User: What is the target, and where does the nanobody sit on it?

Target: MKHFYSYLTAALLAGASFSALAAPLSVTAVNNQQAAGLQSLGAVSVSGVAGTSDDAVRKLQEKAADQGASHYRIIGLDTPGDSSLWRGNAEIYR

Starting nanobody: QVQLQESGGGLVQAGGSLRLSCAASGSLDFIDLMGWYRQAPGKQREFVAISWDGNTHIAGSVKGRFTISRDNAKNTVYLQMNSLEPEDTAVYYCNVYYGGKLYWGQGTQVTVSA

This is the structural model for those sequences.
């Protein structure tokens, strides 16, 4: 029996991103109510993101991690001018 | 590289208005995201409003009373605060995301008396 237990910590992200990120893609989404008790670190943004809205969200999550955040909340997410390129911004929290 | 200077705070009676300004300076190209945050005594800093690429987002607690605008030629963001209430009393901070980094102003005090 192979021990998949060594993957257990990464399996929290069974969303596939075992991406050795080690990073805690434990930067987790919160809603307005959950955010009320958190310290805001500001907002981050992305633009020109090809693919789906999930790709933009993933990049926002990475930007949040770069700033040392533990949580994020999407504020805006759209494709300007009917382009196929996403832009978005997220509030981030400690 | 980016310096932020807030102004426009002060003491105002409930029901009054104030307009905050935040000018960004330094070696700047286009700043996409500029916003306002506030911290009341004994509370965590909270989101108020942001402006990016022709869009805005305003916190629900102040929606309808506060508006955000900006002058891109001056790299300046404004917060128009109307119908002020005592619970709006806080230090208001400007925030900018530029070059992959967050910048904060030193804050301006807003005090709303009953």
């Amino acid at each position: 029996m192979k021990h998949f237990y060594s993957y257990l910590t990464a399996a929290l992200l069974a969303g596939a991103s075992f991406s050795a990120l080690a990073a805690p893609l434990s930067v987790t989404a919160v809603n307005n109510q959950q955010a009320a008790g958190l310290q805001s670190l500001g907002a981050v943004s992305v633009s020109g993101v090809a693919g789906t809205s999930d790709d933009a969200v993933r990049k926002l999550q990475e930007k949040a991690a770069d700033q040392g955040a533990s949580h994020y909340r999407i504020i805006g997410l759209d494709t300007p001018g009917d382009s196929s390129l996403w832009r978005g911004n997220a509030e981030i929290y400690r | 590289q980016v310096q932020l200077q807030e102004s426009g705070g002060g003491l105002v009676q409930a029901g009054g208005s104030l307009r905050l300004s935040c000018a960004a300076s330094g070696s700047l190209d286009f700043i996409d995201l500029m916003g306002w945050y506030r911290q009341a005594p004994g509370k965590q800093r909270e989101f108020v409003a942001i402006s990016w690429d022709g869009n805005t987002h305003i916190a629900g607690s102040v929606k309808g009373r506060f508006t955000i605008s900006r002058d891109n030629a001056k790299n300046t963001v404004y917060l128009q605060m109307n119908s002020l209430e005592p619970e709006d009393t806080a230090v208001y901070y400007c925030n900018v995301y530029y070059g992959g980094k967050l910048y904060w102003g030193q804050g301006t005090q807003v005090t709303v008396s009953a």

Advisor: It is a YdgH/BhsA/McbA-like domain-containing protein. The site is a face of beta strands bordered by a loop and a helix, and the nanobody covers it with both CDRs and framework. Every structure and binding outcome here is computed rather than measured. Numbering is sequential along each chain, and each candidate is built on and compared with the template, the best design so far.

User: Would you keep or drop asparagine 95 to glycine with tyrosine 97 to leucine?

Advisor: Drop it; predicted binding suffers greatly. In the template's CDR3, Tyr97 lies against target Val44 and Ser45, while Asn95 only grazes that strand. The candidate has no reliable placement, and neither substitution can be blamed alone.

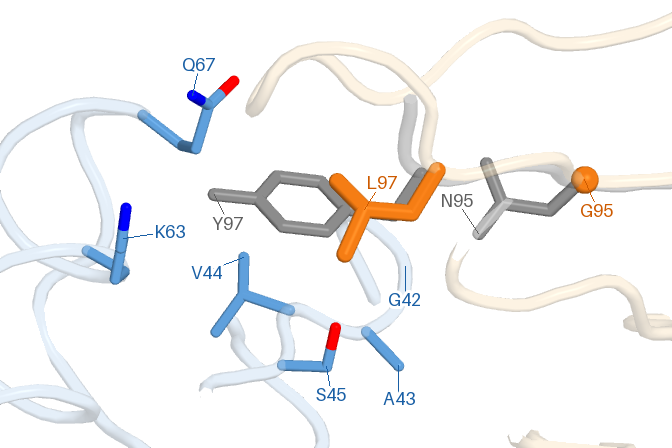
Tyrosine 97 to leucine and asparagine 95 to glycine, old side chains gray and new orange, with target Gly42 to Ser45 blue. Each close-up shows one of several predicted models, with close polar atoms joined by dashes; only those that persist from model to model count as bonds in the text.

User: Leucine 33 to arginine with tyrosine 97 to methionine: good idea or bad?

Advisor: Bad idea; modelled binding drops sharply, with no dependable pose. Leu33 in CDR1 covers target Ala43 and Ser45, where a long, charged arginine may fit poorly, though losing the tyrosine ring could also matter.

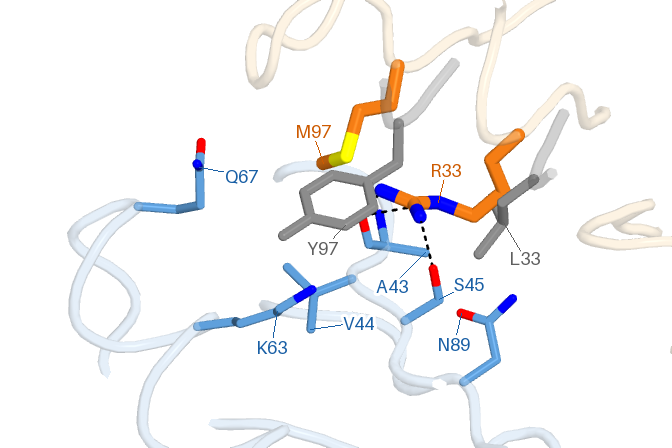
Leucine 33 to arginine and tyrosine 97 to methionine, near target Ala43 to Ser45.

User: Do tryptophan 52, histidine 57 and tyrosine 97, all changed to leucine, weaken binding?

Advisor: Yes, it is predicted to be far weaker. In CDR2, Trp52 rests on target Gly76, Arg87 and Asn89, and His57 on target Ile75. Removing these rings and Tyr97 plausibly costs too much flat packing surface; no convincing complex forms.

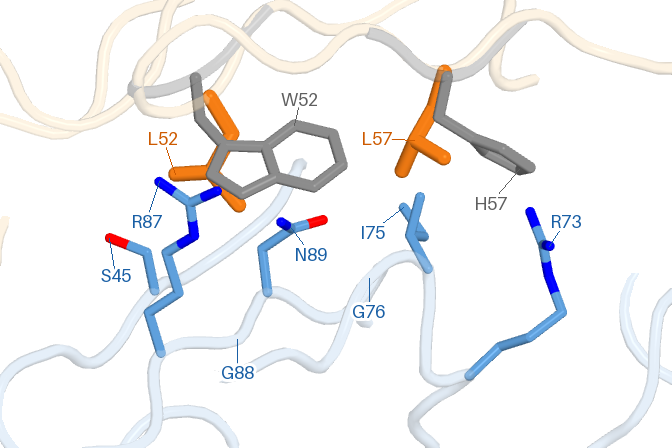
Tryptophan 52 and histidine 57 to leucine, overlaid on the template's pose near target Ile75 and Arg87.

User: Is it bad news to combine aspartate 53 to serine, asparagine 95 to serine and tyrosine 97 to glutamate?

Advisor: No, good news: predicted binding rises greatly, and this becomes the template. Glu97 keeps contact with target Val44, hydrogen bonds to the backbone and side chain of target Ser45, and forms a salt bridge with target Lys63. Ser53 gives up the aspartate's bridge to target Arg87, and Ser95 makes no lasting contact. Binder Trp52 also gains a hydrogen bond to Ser45, and binder Leu102 reaches Val44. The substitutions share the credit.

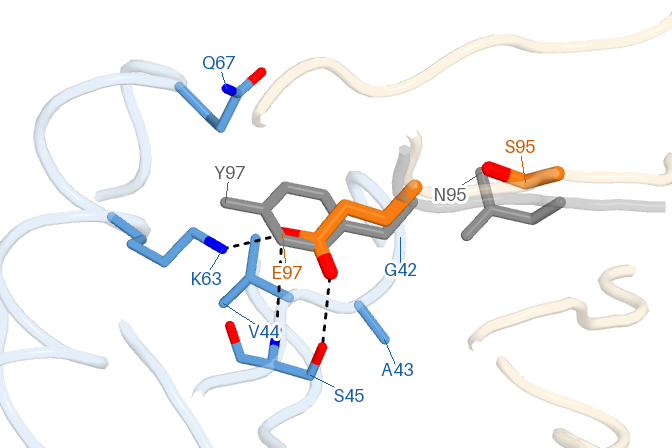
Tyrosine 97 to glutamate and asparagine 95 to serine, near target Ser45 and Lys63.

User: Would you keep leucine 102 to alanine?

Advisor: Drop it; computed binding suffers badly. Leu102 in CDR3 nestles against target Val44 and Gln67, whereas alanine only brushes target Leu41 and Gln67. A methyl group seems too short to span strand and helix. Binder Trp52 also loses its hydrogen bond.

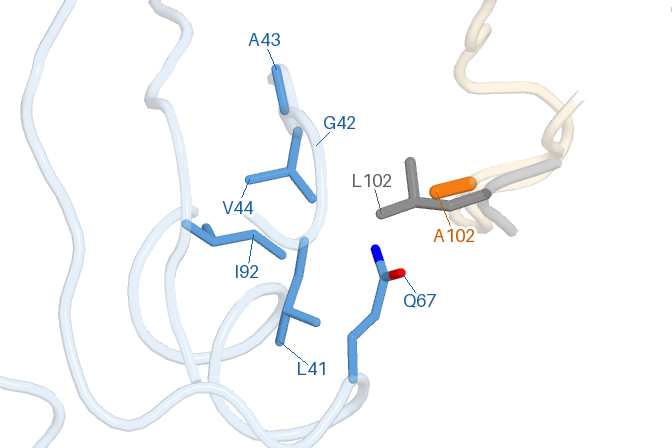
Leucine 102 to alanine, near target Val44 and Gln67.

User: And leucine 102 to serine, good idea or bad?

Advisor: Bad idea; expected affinity falls steeply, and the nanobody finds no settled position. Small, polar serine presumably cannot replace leucine's hydrophobic contact with target Val44.

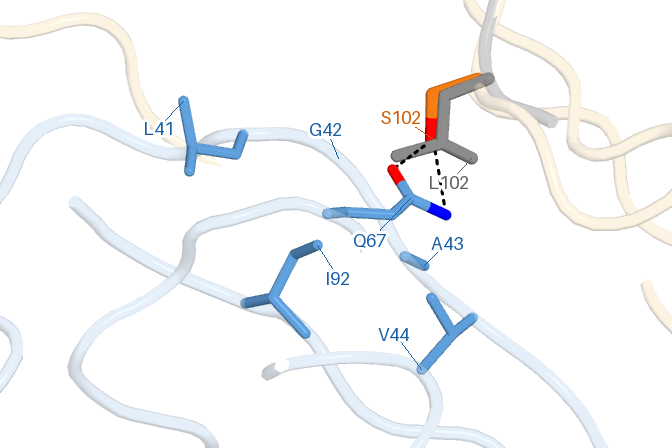
Leucine 102 to serine, near target Val44 and Gln67.

User: Does isoleucine 50 to phenylalanine make a weaker binder?

Advisor: Yes, much weaker in the prediction. Ile50 in CDR2 touches target Ile75, and phenylalanine adds target Ala43 and Asn89. Those contacts don't explain the loss, though the ring may crowd the interface.

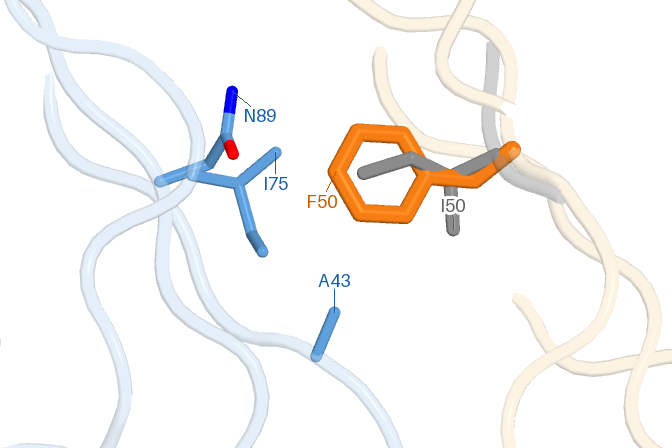
Isoleucine 50 to phenylalanine, near target Ala43, Ile75 and Asn89.

User: Is isoleucine 50 to phenylalanine bad news alongside tryptophan 52 to phenylalanine and serine 53 to asparagine?

Advisor: Yes, modelled binding suffers heavily, with no trustworthy pose. In the template, these CDR2 positions cover target Ile75, Ser45 and Arg87 to Asn89. Phe50 is a suspect, given its effect alone, but the others may contribute.

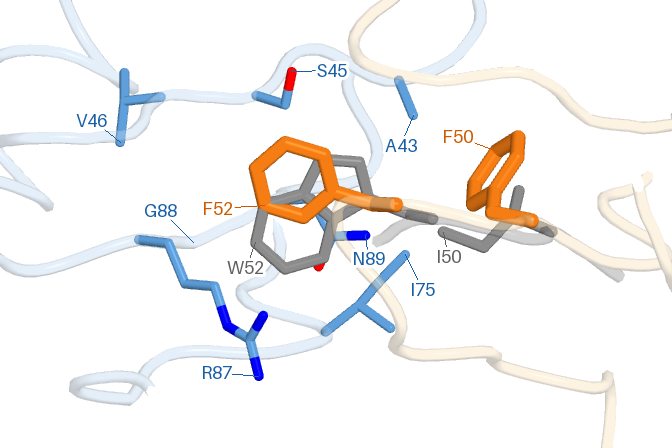
Tryptophan 52 and isoleucine 50 to phenylalanine, near target Ile75 and Asn89.

User: Keep or drop asparagine 55 to arginine with leucine 102 to methionine?

Advisor: Drop it; predicted binding suffers. Asn55 in CDR2 skims target Arg87; arginine pairs with target Asp78 but brings positive charge close to Arg87. Met102 shifts from target Val44 and Gln67 to Gly42 and Ala43, and binder Trp52 loses its hydrogen bond. Either repulsion or altered packing could be responsible.

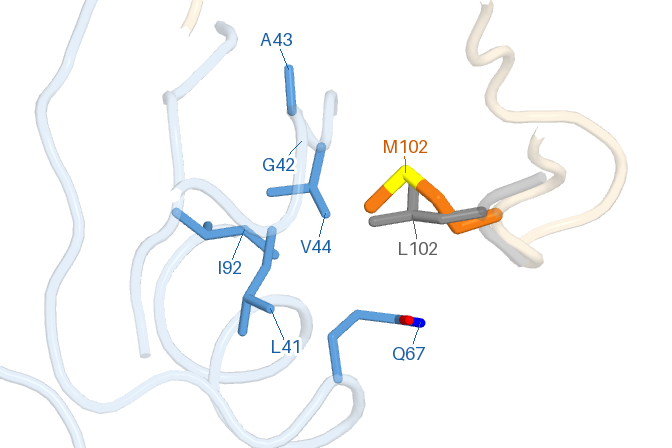
Leucine 102 to methionine, near target Gly42 to Val44.

User: Leucine 33 and serine 53, both to glycine: good idea or bad?

Advisor: Bad idea; computed binding drops a long way, leaving the placement uncertain. The lost side chains meet target Ala43 to Ser45 and Arg87, respectively, and glycine may also loosen both loops.

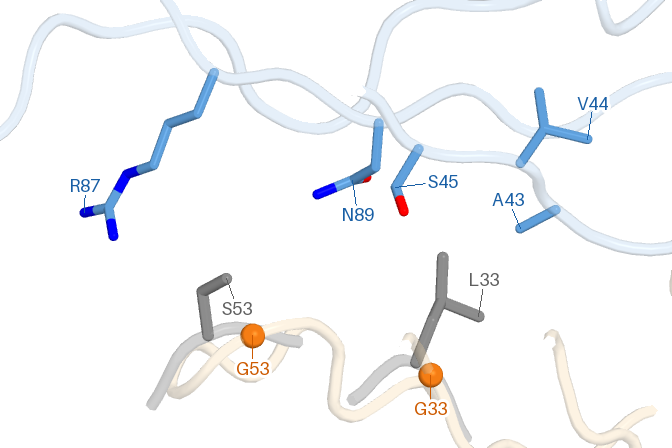
Leucine 33 and serine 53 to glycine, overlaid on the template's pose near target Ser45 and Arg87.

User: Does leucine 33 to tyrosine with glycine 100 to aspartate weaken binding?

Advisor: Yes, severely, according to the prediction, and no clear pose emerges. Tyrosine may be too bulky for leucine's place on the strand, or aspartate may disturb the CDR3 backbone where Gly100 hydrogen bonds to target Gln67.

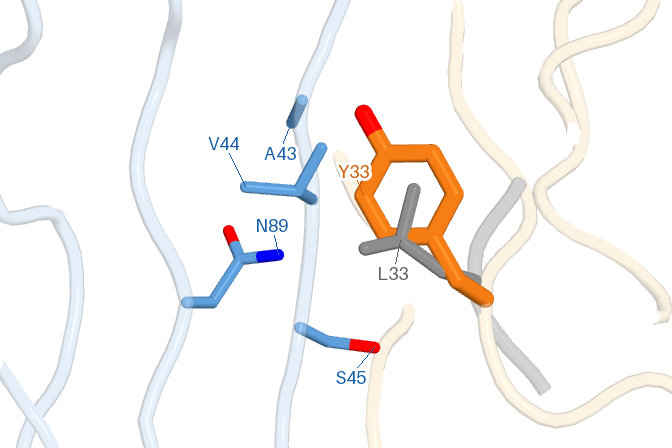
Leucine 33 to tyrosine, near target Ala43 to Ser45.

User: Is tryptophan 52 to phenylalanine with asparagine 55 to aspartate bad news?

Advisor: No, good news: expected binding rises, and both enter the template. Phe52 loses the hydrogen bond to target Ser45 but preserves tryptophan's packing there and along target Arg87 to Asn89. Asp55 turns a glancing contact with Arg87 into a salt bridge, despite lying near target Asp78, and binder Ser53 gains a backbone hydrogen bond to Arg87. The attraction may outweigh the repulsion, though neither substitution is isolated.

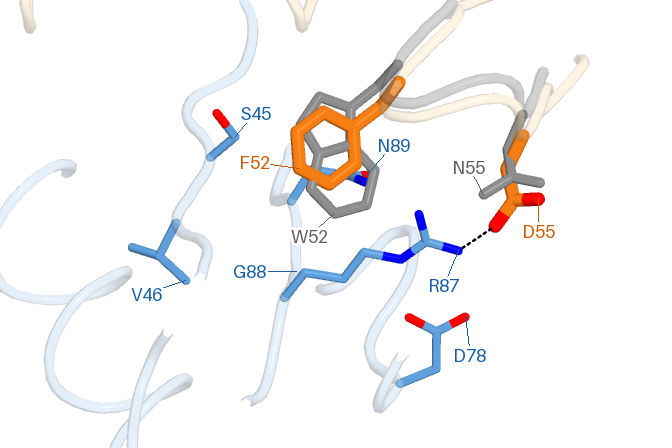
Tryptophan 52 to phenylalanine and asparagine 55 to aspartate, near target Asp78 and Arg87.

User: Would you keep phenylalanine 52 to asparagine?

Advisor: Drop it; modelled binding suffers greatly. Of the ring's target partners, asparagine retains only Asn89. A new hydrogen bond from binder His57 to the backbone of target Ile75 apparently cannot make up for that lost surface.

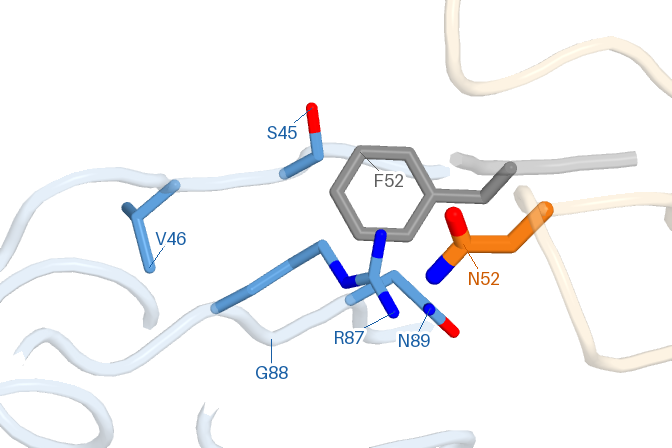
Phenylalanine 52 to asparagine, near target Ser45 and Arg87 to Asn89.

User: Leucine 33 to aspartate, phenylalanine 52 to tryptophan and leucine 102 to phenylalanine: good idea or bad?

Advisor: Bad idea; predicted binding plunges, without a credible pose. Earlier templates accommodate Trp52, so suspicion falls on replacing the leucines around target Val44 with a charge and a bulky ring.

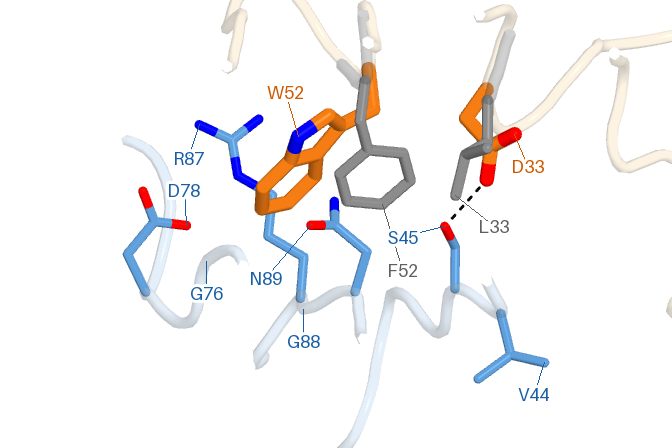
Phenylalanine 52 to tryptophan and leucine 33 to aspartate, near target Val44 and Arg87.

User: Does leucine 33 to valine make a weaker binder?

Advisor: Yes, weaker as modelled. Leucine spans target Ala43, Val44 and Ser45, while valine scarcely reaches Ser45. Both are hydrophobic, so length seems to matter here.

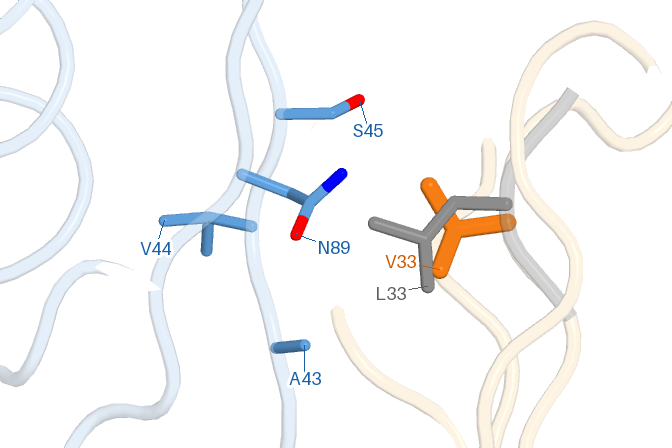
Leucine 33 to valine, near target Ala43 to Ser45.

User: Is glutamate 97 to glutamine bad news?

Advisor: Yes, computed binding suffers greatly. Glutamine preserves the packing against target Val44 and the hydrogen bonds to target Ser45, but loses the salt bridge to target Lys63. With shape nearly unchanged, the negative charge looks decisive.

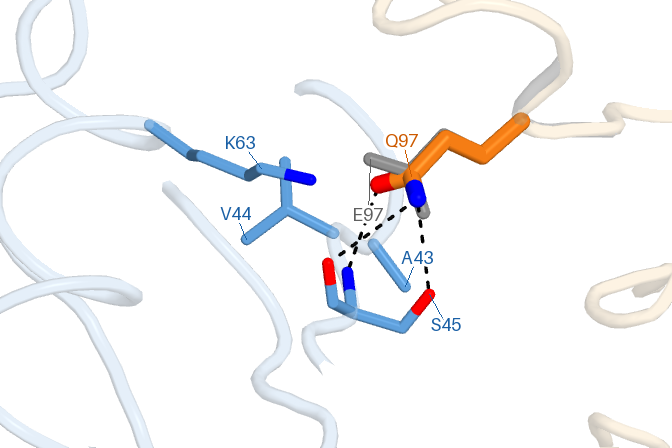
Glutamate 97 to glutamine, near target Ser45 and Lys63.

User: Keep or drop histidine 57 to tyrosine?

Advisor: Keep it; predicted binding improves, making this the template. Tyrosine extends histidine's contact with target Ile75 to Gly76, so the larger ring probably covers that strand better. Binder Ser53 gains another hydrogen bond to target Arg87, although binder Ile50 loses its packing.

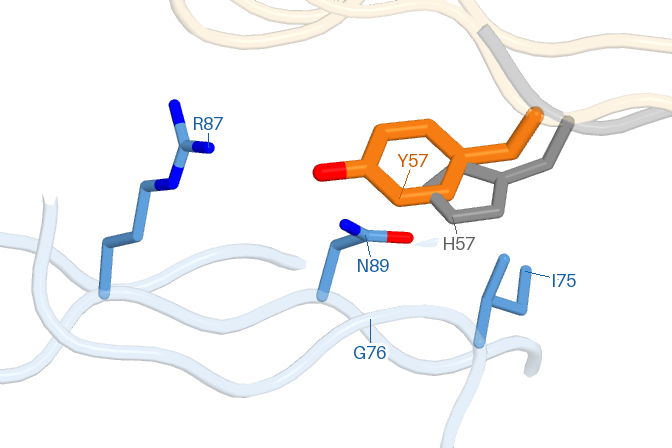
Histidine 57 to tyrosine, near target Ile75 and Gly76.

User: Phenylalanine 52 to proline: good idea or bad?

Advisor: Bad idea; expected binding drops sharply. Proline reaches only target Asn89, and binder Leu33 loses target Val44 and Ser45. As with asparagine, the missing ring is a likely cause, and proline may also distort CDR2.

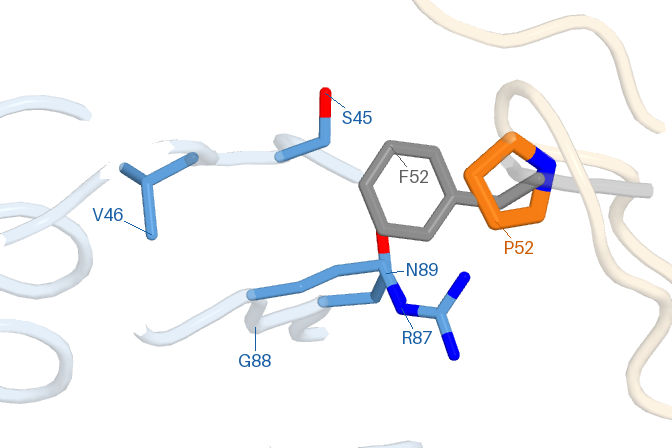
Phenylalanine 52 to proline, near target Ser45 and Arg87 to Asn89.

User: Which design comes out best?

Advisor: The one carrying Phe52, Ser53, Asp55, Tyr57, Ser95 and Glu97, predicted to bind far better than the start: QVQLQESGGGLVQAGGSLRLSCAASGSLDFIDLMGWYRQAPGKQREFVAISFSGDTYIAGSVKGRFTISRDNAKNTVYLQMNSLEPEDTAVYYCSVEYGGKLYWGQGTQVTVSA

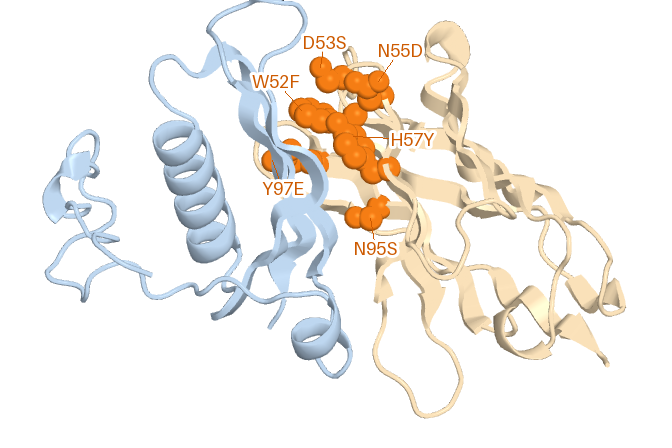
The final complex, target pale blue and binder pale orange, with side chains that differ from the start as orange spheres.

User: What does this target want from a binder?

Advisor: The predictions favor acidic side chains facing the target's basic ones: Glu97 for target Lys63 and, less certainly, Asp55 for target Arg87. They favor leucines at binder positions 33 and 102 around target Val44, an aromatic ring at 52 across target Ser45 and Arg87 to Asn89, and tyrosine at 57 over target Ile75 and Gly76. Framework Tyr37, Gln44, Arg45, Phe47 and Trp104 also carry the interface, though no candidate varies them. The predictions disfavor neutralizing binder position 97, shortening either leucine, removing the aromatic ring at 52 or enlarging 50 to phenylalanine.